# Mutating an antibody against the flagellar chaperone FliS

The target is the flagellar secretion chaperone FliS from Zetaproteobacteria: MTGYKAYQGNQVDGATPLGLVLLTYDALYKSLGRARLGVESKDMMLESEQTARALEALIELSTSLNMEEGGEVAVNLARLYIYMNERLVSDMCSGSVVAIDETMALTQTLRDAWKGLDDRQRKPAMRSQASMGGMQTATAAYGY

The starting binder is an antibody Fv: VH: QVQLQQSGTELKKPGASVKISCKATGYTLTLYPTEWIKQRPGHGLEWIGEILILFGAINYNENFKGKATFTANTSSNTVYMQLSSLTSEDSAVYYCARTENGYTIQYWGQGTLVTVSA VL: DIVMTQSQKFMSTSVGDRVSVTCKASQNIGNKFAWYQEKPGQSPKTLIYSTSNRQSGVPDRFTGSASGTDFTLTITNVQSEDLAEYFCQQSYDLPATFGGGTKLEIK

Here is the predicted structure of the unmutated complex.
């Protein structure tokens, strides 16, 4: 997390539970981008190191899931993280960026989905009972 | 290519219900909000609500609470809107649409005409 | 609810002209704003998102801009296929709301 904050250049609202999840997605995305550079430059040390950091971020995201309270949201996220992990491991040091690019796209999509949900909670007029239920379920996936 | 294919024209009697389907191809519905929009001649466009399956998040416009209900079948990549207790005011074209980056509609379905008459 | 006002319901222009469609928000909405085009017999199509970004496949002659709560869609070198109704939308607060529309006629 310390290195992640240095990348952003500004203190983000990462102390909140959702903020920590978003910071982890950003760290995952950055590590994947650097691993991609390692593949393209044929730098196996860079690729290996940065892929390992990406896998650690996926493990953190997975192990932080509260499967009991997170319901279907936790299950959906767990499936996606397992898929991303398997893709990265399968293509590691293969000379291909296909798995990295797919995983980067999924990471960005997931980050955008969380961001959109969080933005819906900014104003009382936007918070319906159904929207509150969705936010409560989503934050419950990470024990909040 | 991203496409939203809606079910066909519906003719209904007052008091009945209707269920409109919206099938997505070229992307997975689970990861993106799907919007529903009503268009009546002379009344412009009205936002009915949205569903984001990933988080079980559903937001209805207050004017459509009790009227519209959203459901989904993820294995067929399809979302549904059911309209209940139909009246002539429900006669309209209904669109499903996908937002991107959380807020702006990027893709529209072809529309479903619902006509309510005795 | 945020009210989006398109004060002109009809506009008439000629091929080759420059025309501006306007929309006013009832409060500050940042860049959470879009323009849609609805041609006769077709579903709406996204032209501009986030105030000024053209959707893929939209010609350069369509541009979006804003000053405070006043939003403008500018069409330069108007073509006959630009015959359509143009709608604005805010996505800052729920419920998302649309302008009443502006029908552009080409002489």
């Amino acid at each position: 997390m310390t290195g992640y904050k240095a990348y952003q250049g500004n203190q983000v609202d990462g102390a909140t539970p959702l903020g920590l999840v978003l910071l982890t997605y950003d760290a995952l995305y950055k590590s994947l981008g650097r691993a991609r550079l390692g593949v393209e430059s044929k730098d196996m040390m860079l690729e290996s190191e940065q892929t390992a950091r990406a896998l650690e971020a996926l493990i953190e995201l997975s192990t932080s899931l509260n499967m009991e309270e997170g319901g279907e949201v936790a299950v959906n996220l767990a499936r996606l993280y397992i898929y991303m992990n398997e893709r990265l491991v399968s293509d590691m040091c293969s000379g291909s960026v296909v798995a990295i690019d797919e995983t980067m796209a999924l990471t960005q999509t997931l980050r955008d989905a969380w961001k959109g949900l969080d933005d819906r909670q900014r104003k009382p007029a936007m918070r319906s009972q159904a929207s509150m239920g969705g936010m409560q379920t989503a934050t419950a996936a990470y024990g909040y | 290519q991203v496409q939203l294919q809606q079910s066909g024209t519906e003719l209904k009697k007052p008091g009945a219900s209707v269920k409109i389907s919206c099938k997505a191809t070229g992307y997975t519905l689970t990861l993106y909000p799907t919007e529903w929009i009503k268009q009546r001649p002379g009344h412009g466009l009205e936002w009915i609500g949205e569903i984001l399956i990933l988080f079980g998040a559903i937001n209805y416009n207050e004017n459509f609470k009790g009227k519209a209900t959203f459901t989904a079948n993820t294995s067929s990549n399809t979302v549904y809107m059911q309209l209940s207790s139909l009246t002539s005011e429900d006669s309209a074209v209904y669109y499903c649409a996908r937002t991107e980056n959380g807020y702006t509609i990027q893709y529209w379905g072809q529309g479903t005409l619902v006509t309510v008459s005795a | 609810d945020i009210v989006m006002t398109q004060s002109q319901k009809f506009m008439s222009t000629s091929v080759g002209d420059r025309v501006s469609v306007t929309c006013k928000a009832s409060q500050n909405i940042g860049n959470k704003f879009a323009w849609y085009q609805e041609k006769p017999g077709q579903s709406p199509k996204t032209l501009i998102y986030s105030t000024s970004n053209r959707q893929s496949g939209v010609p350069d002659r369509f541009t979006g801009s804003a000053s405070g709560t006043d939003f403008t869609l500018t069409i330069t070198n108007v073509q006959s296929e630009d015959l359509a109704e143009y709608f604005c939308q805010q996505s800052y607060d729920l419920p998302a709301t649309f302008g009443g529309g502006t029908k552009l006629e080409i002489k």

HC and LC denote the antibody's heavy and light chains, each numbered sequentially. All structures and binding outcomes here are predictions from modelled complexes, not measurements.

The site is mostly helical. HC F55 lies against a hydrophobic patch formed by the target's V73, A113, W114, L117 and A138, while HC L31 and Y32 rest on target T109. Nearby, target R120 forms a salt bridge with HC E50, hydrogen-bonds to the backbone of HC G102, and packs against HC Y103 and LC L94. HC I58 and N59 hydrogen-bond to target S131.

Each design is compared with the working design, the best so far.

## Design 1: HC L31V and HC F55D

With HC L31V and F55D, predicted affinity falls sharply. L31 in CDR-H1 originally touches target T109, and F55 in CDR-H2 covers the hydrophobic patch; the mutant cannot be placed reliably. Replacing an aromatic ring with a charge in such greasy surroundings is the likelier culprit, but the shorter valine may also contribute.

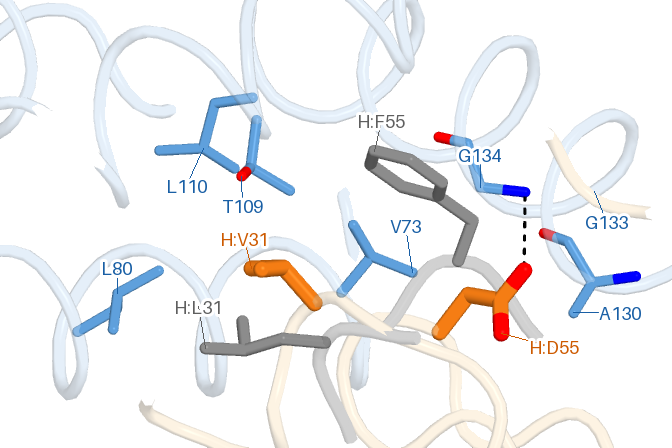
HC L31V and F55D near target V73, L80, T109 and L110, with old side chains gray, new ones orange and target residues blue. These views use one predicted model apiece and draw its polar contacts as dashes; the text counts only contacts that most of the models share.

## Design 2: LC K32Y

LC K32Y is predicted to bind much more weakly. This CDR-L1 lysine has no stable contact with the target, yet tyrosine leaves the binding pose uncertain. The contacts do not explain the loss.

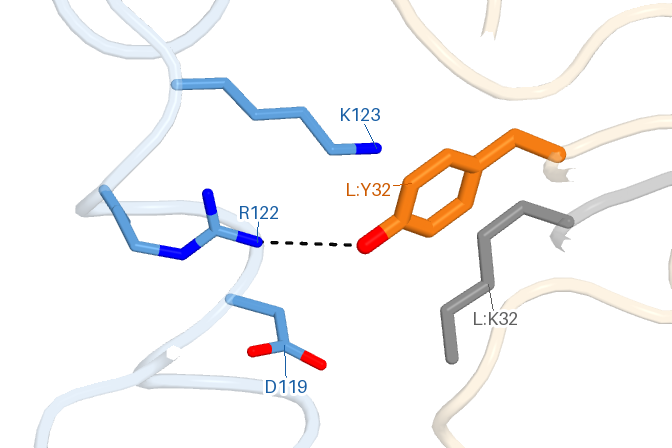
LC K32Y with target D119, R122 and K123.

## Design 3: LC K32Y and LC D93A

Pairing LC K32Y with D93A is predicted to weaken binding. Alanine trims a CDR-L3 side chain that lies against target K123 and M126, and again no dependable pose emerges. The drop is smaller than with K32Y alone, but the starting antibody remains the working design.

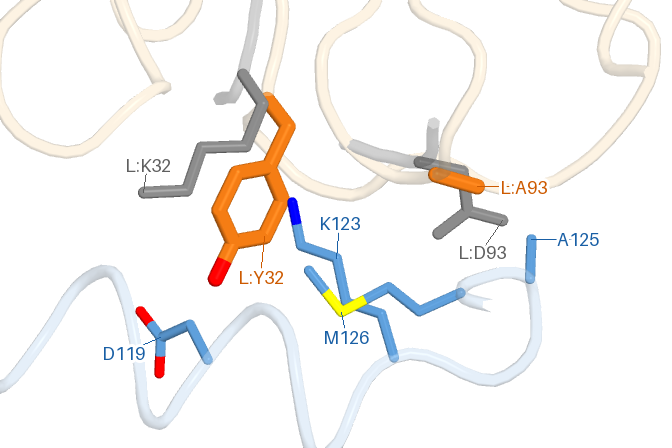
LC K32Y and D93A beside target D119, K123, A125 and M126.

## Design 4: HC L31Y

HC L31Y is expected to be a far weaker binder. Leucine's contact with target T109 gives way to an unresolved arrangement. Since this mutation comes alone, position 31 is evidently sensitive. Perhaps leucine fits a space that suits neither a rigid, polar-tipped ring nor the shorter valine.

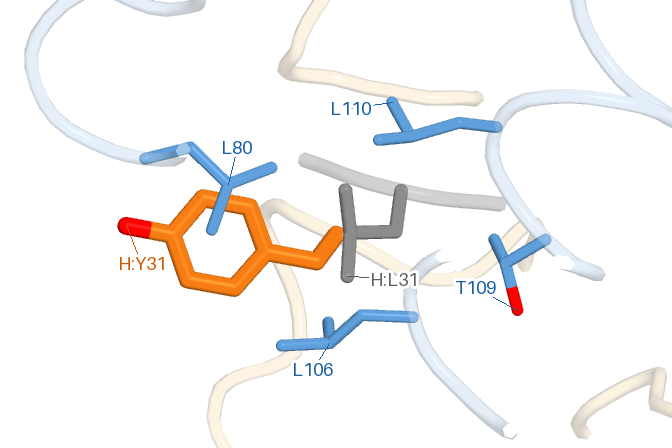
HC L31Y among target L80, L106, T109 and L110.

## Design 5: LC L94E

The modelled interface deteriorates severely with LC L94E. This CDR-L3 leucine sits against target R120 and M126, and the glutamate version has no well-defined pose. An acid beside an arginine can look attractive, but arginine also has a hydrocarbon stem. Leucine probably supplies nonpolar packing that a charged side chain cannot replace.

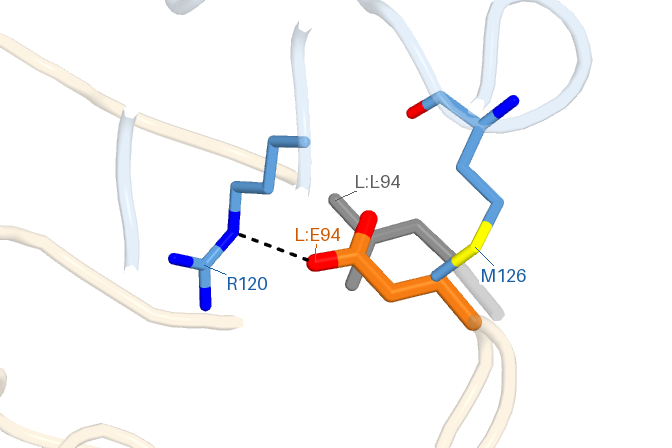
LC L94E next to target R120 and M126.

## Design 6: LC A96W

LC A96W is predicted to bind more tightly. Alanine at this CDR-L3 position makes no lasting contact, whereas tryptophan reaches target R120. Aromatic rings pair well with arginine's flat, positively charged end, which may explain the gain even though HC I58 and N59 lose their hydrogen bonds to target S131. This becomes the working design.

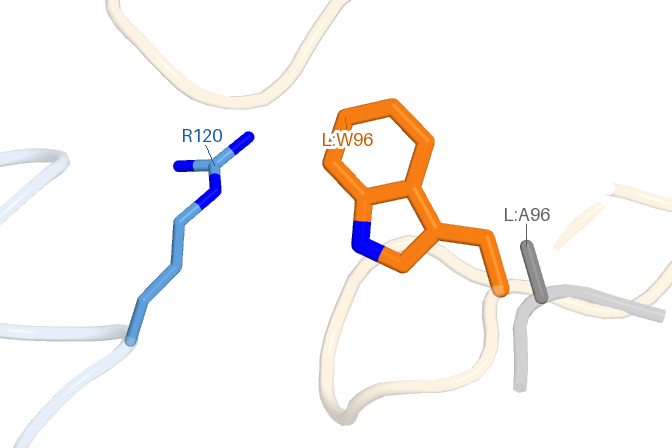
LC A96W and target R120.

## Design 7: HC G56W and HC N101K

Predicted affinity holds roughly steady with HC G56W and N101K. In CDR-H2, tryptophan only grazes target E72 and G134, where glycine had no consistent contact. In CDR-H3, lysine rests on target D112 more fully than asparagine did, but no salt bridge appears despite the opposite charges. Neither mutation is kept.

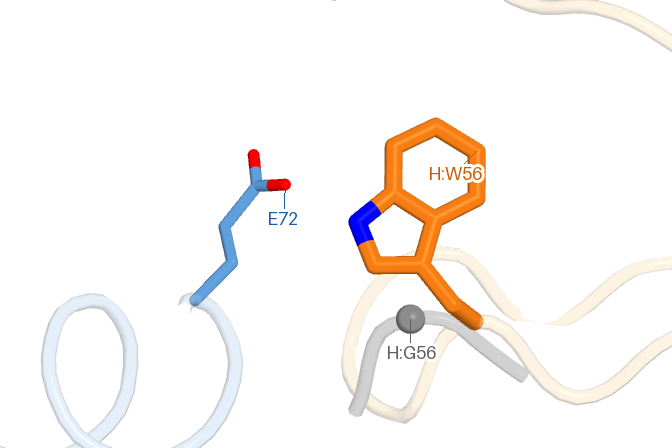
HC G56W near target E72.

## Design 8: HC P33F and HC I53P

The modelled interface improves with HC P33F and I53P. Proline 33 in CDR-H1 had no regular partner, while phenylalanine lies against target G116 and R120, giving that arginine another aromatic neighbour. Position 53 makes no persistent contact before or after, though proline could stiffen CDR-H2. The new ring is the more visible explanation, but the effects cannot be separated. Both mutations join the working design.

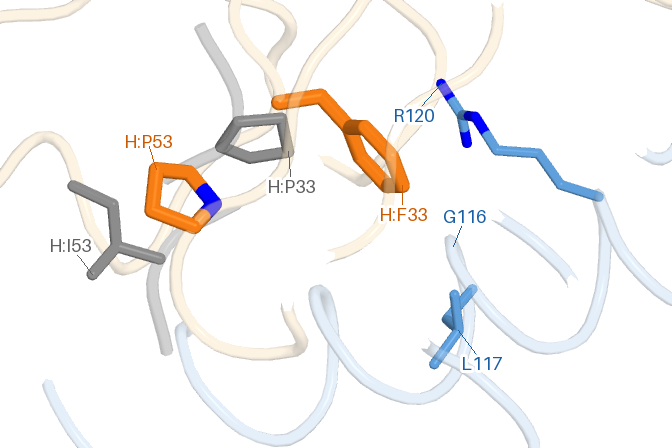
HC P33F and I53P with target G116, L117 and R120.

## Design 9: HC L54K and LC L94K

Together, HC L54K and LC L94K are predicted to weaken binding greatly. L54 in CDR-H2 brushes target V73, L110 and A113, and L94 rests on R120 and M126. With lysines there, the model finds no convincing placement. One charge would face hydrophobic residues and the other a like charge, so either could be responsible. The working design keeps both leucines.

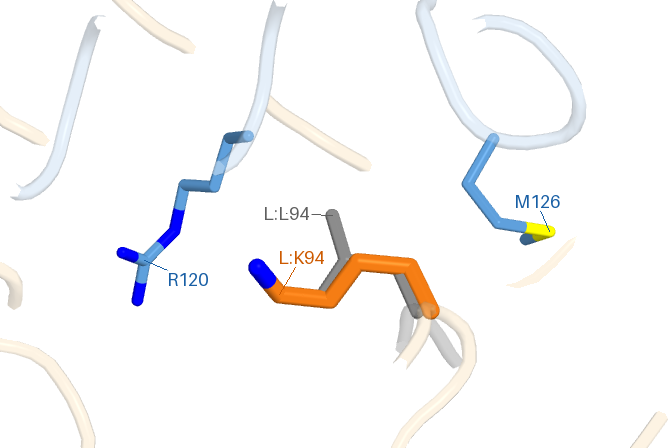
LC L94K, laid onto the earlier design's pose, beside target R120 and M126.

## Design 10: HC T30F and HC G56V

The combination of HC T30F and G56V is expected to be a stronger binder. Phenylalanine in CDR-H1 reaches target N76, which threonine did not engage. Valine settles against target E72, where glycine merely skimmed G134. The backbone of HC L54 also gains a hydrogen bond to N76. Broader coverage of this helix plausibly accounts for the gain, and both mutations are carried forward.

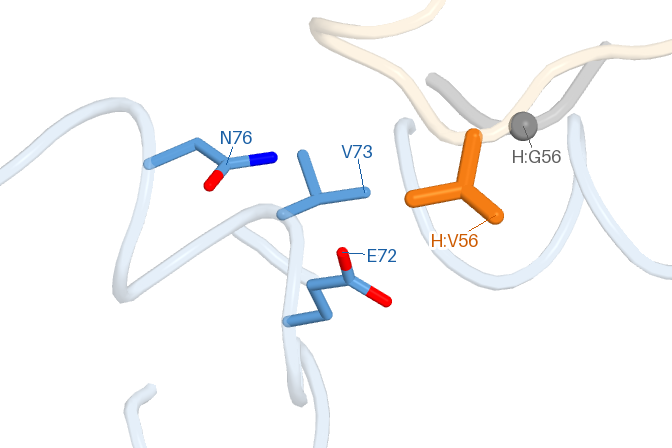
HC G56V alongside target E72, V73 and N76.

## Design 11: HC F33E and HC L54W

Predicted affinity falls steeply with HC F33E and L54W. In the working design, F33 packs against target R120 and the L54 backbone bonds to N76; the mutant's position is too uncertain to assign contacts. Glutamate removes an aromatic surface and tryptophan may crowd the hydrophobic patch, but neither explanation is tested alone. The pair is dropped.

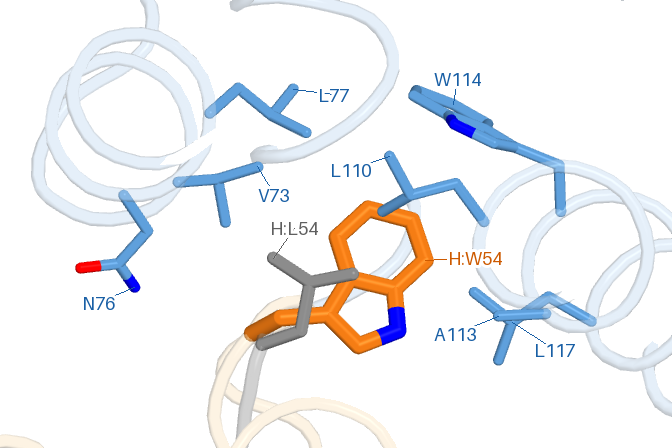
HC L54W near target V73, N76, L110, A113 and W114.

## Design 12: HC E50Y and HC A57L

HC E50Y with A57L, both in CDR-H2, is predicted to bind about as tightly as the working design. Tyrosine keeps the packing on target R120 but gives up the salt bridge. Leucine firms up alanine's faint contacts with target G134 and M135.

Elsewhere, HC L54 packs against target L110, LC K32 forms a salt bridge with D119, and the LC Y92 backbone bonds to R122, while HC Y103 loses its packing on D119. Gains and losses apparently cancel, and the working design stands.

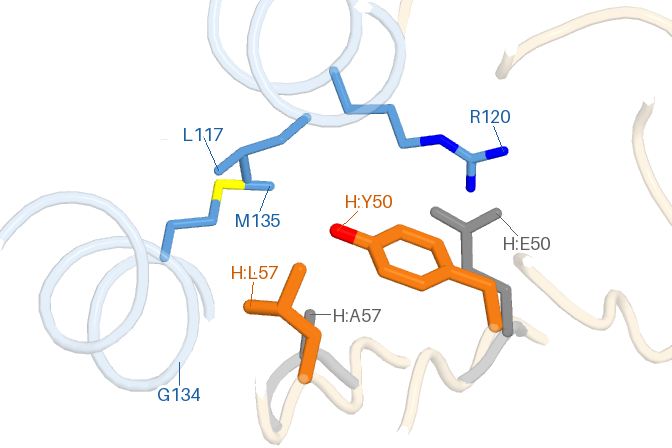
HC E50Y and A57L with target L117, R120, G134 and M135.

## Design 13: HC V56A and LC D93V

The modelled interface is about as good with HC V56A and LC D93V. Alanine gives up valine's contact with target E72 and just reaches G134, and the HC L54 hydrogen bond to N76 disappears. LC V93 touches target K123 as aspartate did. Unless the mutations offset each other, neither the E72 contact, that hydrogen bond nor the acid at 93 seems essential. They are not adopted.

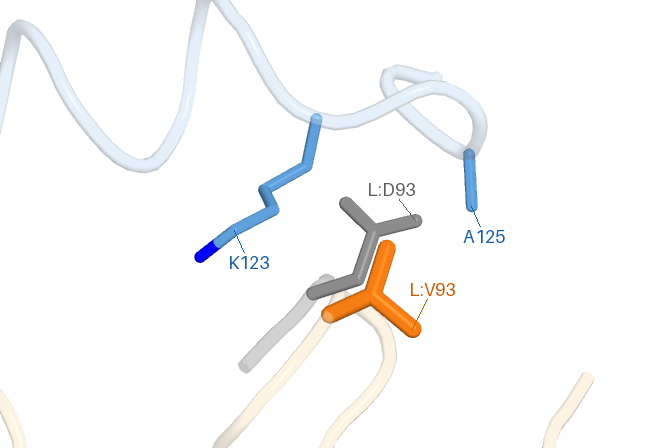
LC D93V beside target K123 and A125.

## Design 14: HC A57S

HC A57S leaves predicted affinity essentially unchanged. Alanine lightly touches target L117, G134 and M135, while serine retains only the glancing contact with L117. LC W96 also loses its packing on target R120, so that contact may matter less by this stage. Position 57 appears tolerant, and alanine stays.

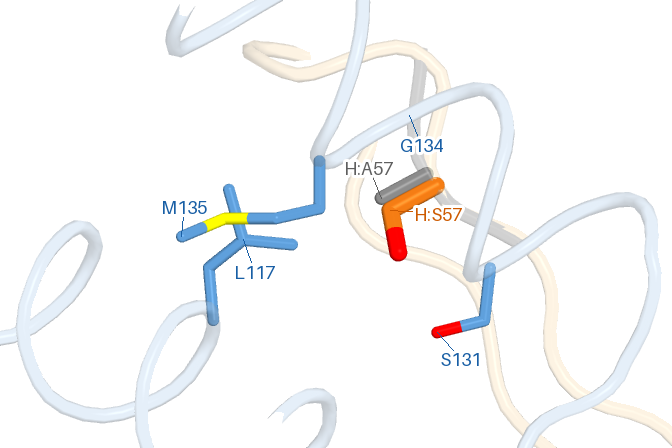
HC A57S near target L117, S131, G134 and M135.

## The final design

The best overall is design 10, which carries HC T30F, P33F, I53P and G56V plus LC A96W. Its interface is modelled with confidence, and it is predicted to bind far more tightly than the starting antibody.

Its sequence is: VH: QVQLQQSGTELKKPGASVKISCKATGYTLFLYFTEWIKQRPGHGLEWIGEILPLFVAINYNENFKGKATFTANTSSNTVYMQLSSLTSEDSAVYYCARTENGYTIQYWGQGTLVTVSA VL: DIVMTQSQKFMSTSVGDRVSVTCKASQNIGNKFAWYQEKPGQSPKTLIYSTSNRQSGVPDRFTGSASGTDFTLTITNVQSEDLAEYFCQQSYDLPWTFGGGTKLEIK

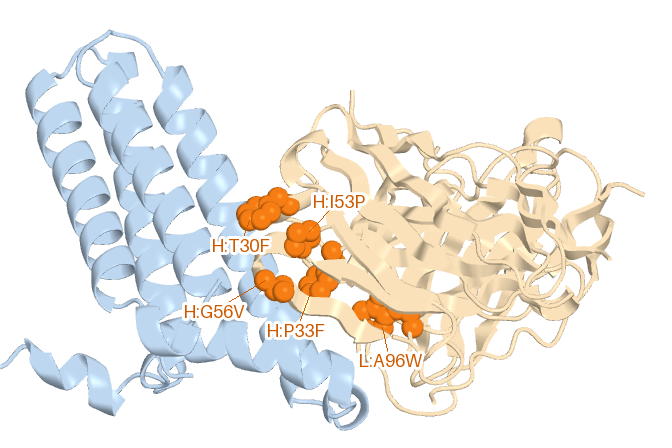
The final complex, with the target pale blue, the binder pale orange and side chains that differ from the start as orange spheres.

## What FliS wants from a binder

The predictions favor surrounding target R120 with aromatic and nonpolar side chains: HC F33, LC W96 and LC L94. HC E35 and E50 add salt bridges, and the HC G102 backbone adds a hydrogen bond. The E50 bridge looks replaceable, at least in a design that gains other contacts.

The predictions also favor keeping HC F55 on the hydrophobic patch around target W114, with leucine beside it at HC 54. Target L80 and T109 are best met by leucine at HC 31, and phenylalanine at HC 30 extends the interface to N76. HC 56, HC 57 and LC 93 appear more forgiving.

The clearest things to avoid are tyrosine at HC 31 or LC 32 and glutamate at LC 94, each of which sharply lowers predicted affinity alone. Charges at HC 33, 54 or 55, lysine at LC 94, valine at HC 31 and tryptophan at HC 54 are also suspect, though seen only in pairs. Overall, the models favor preserving the existing hydrophobic contacts and adding aromatic rings at selected unused positions, such as those facing R120 and N76.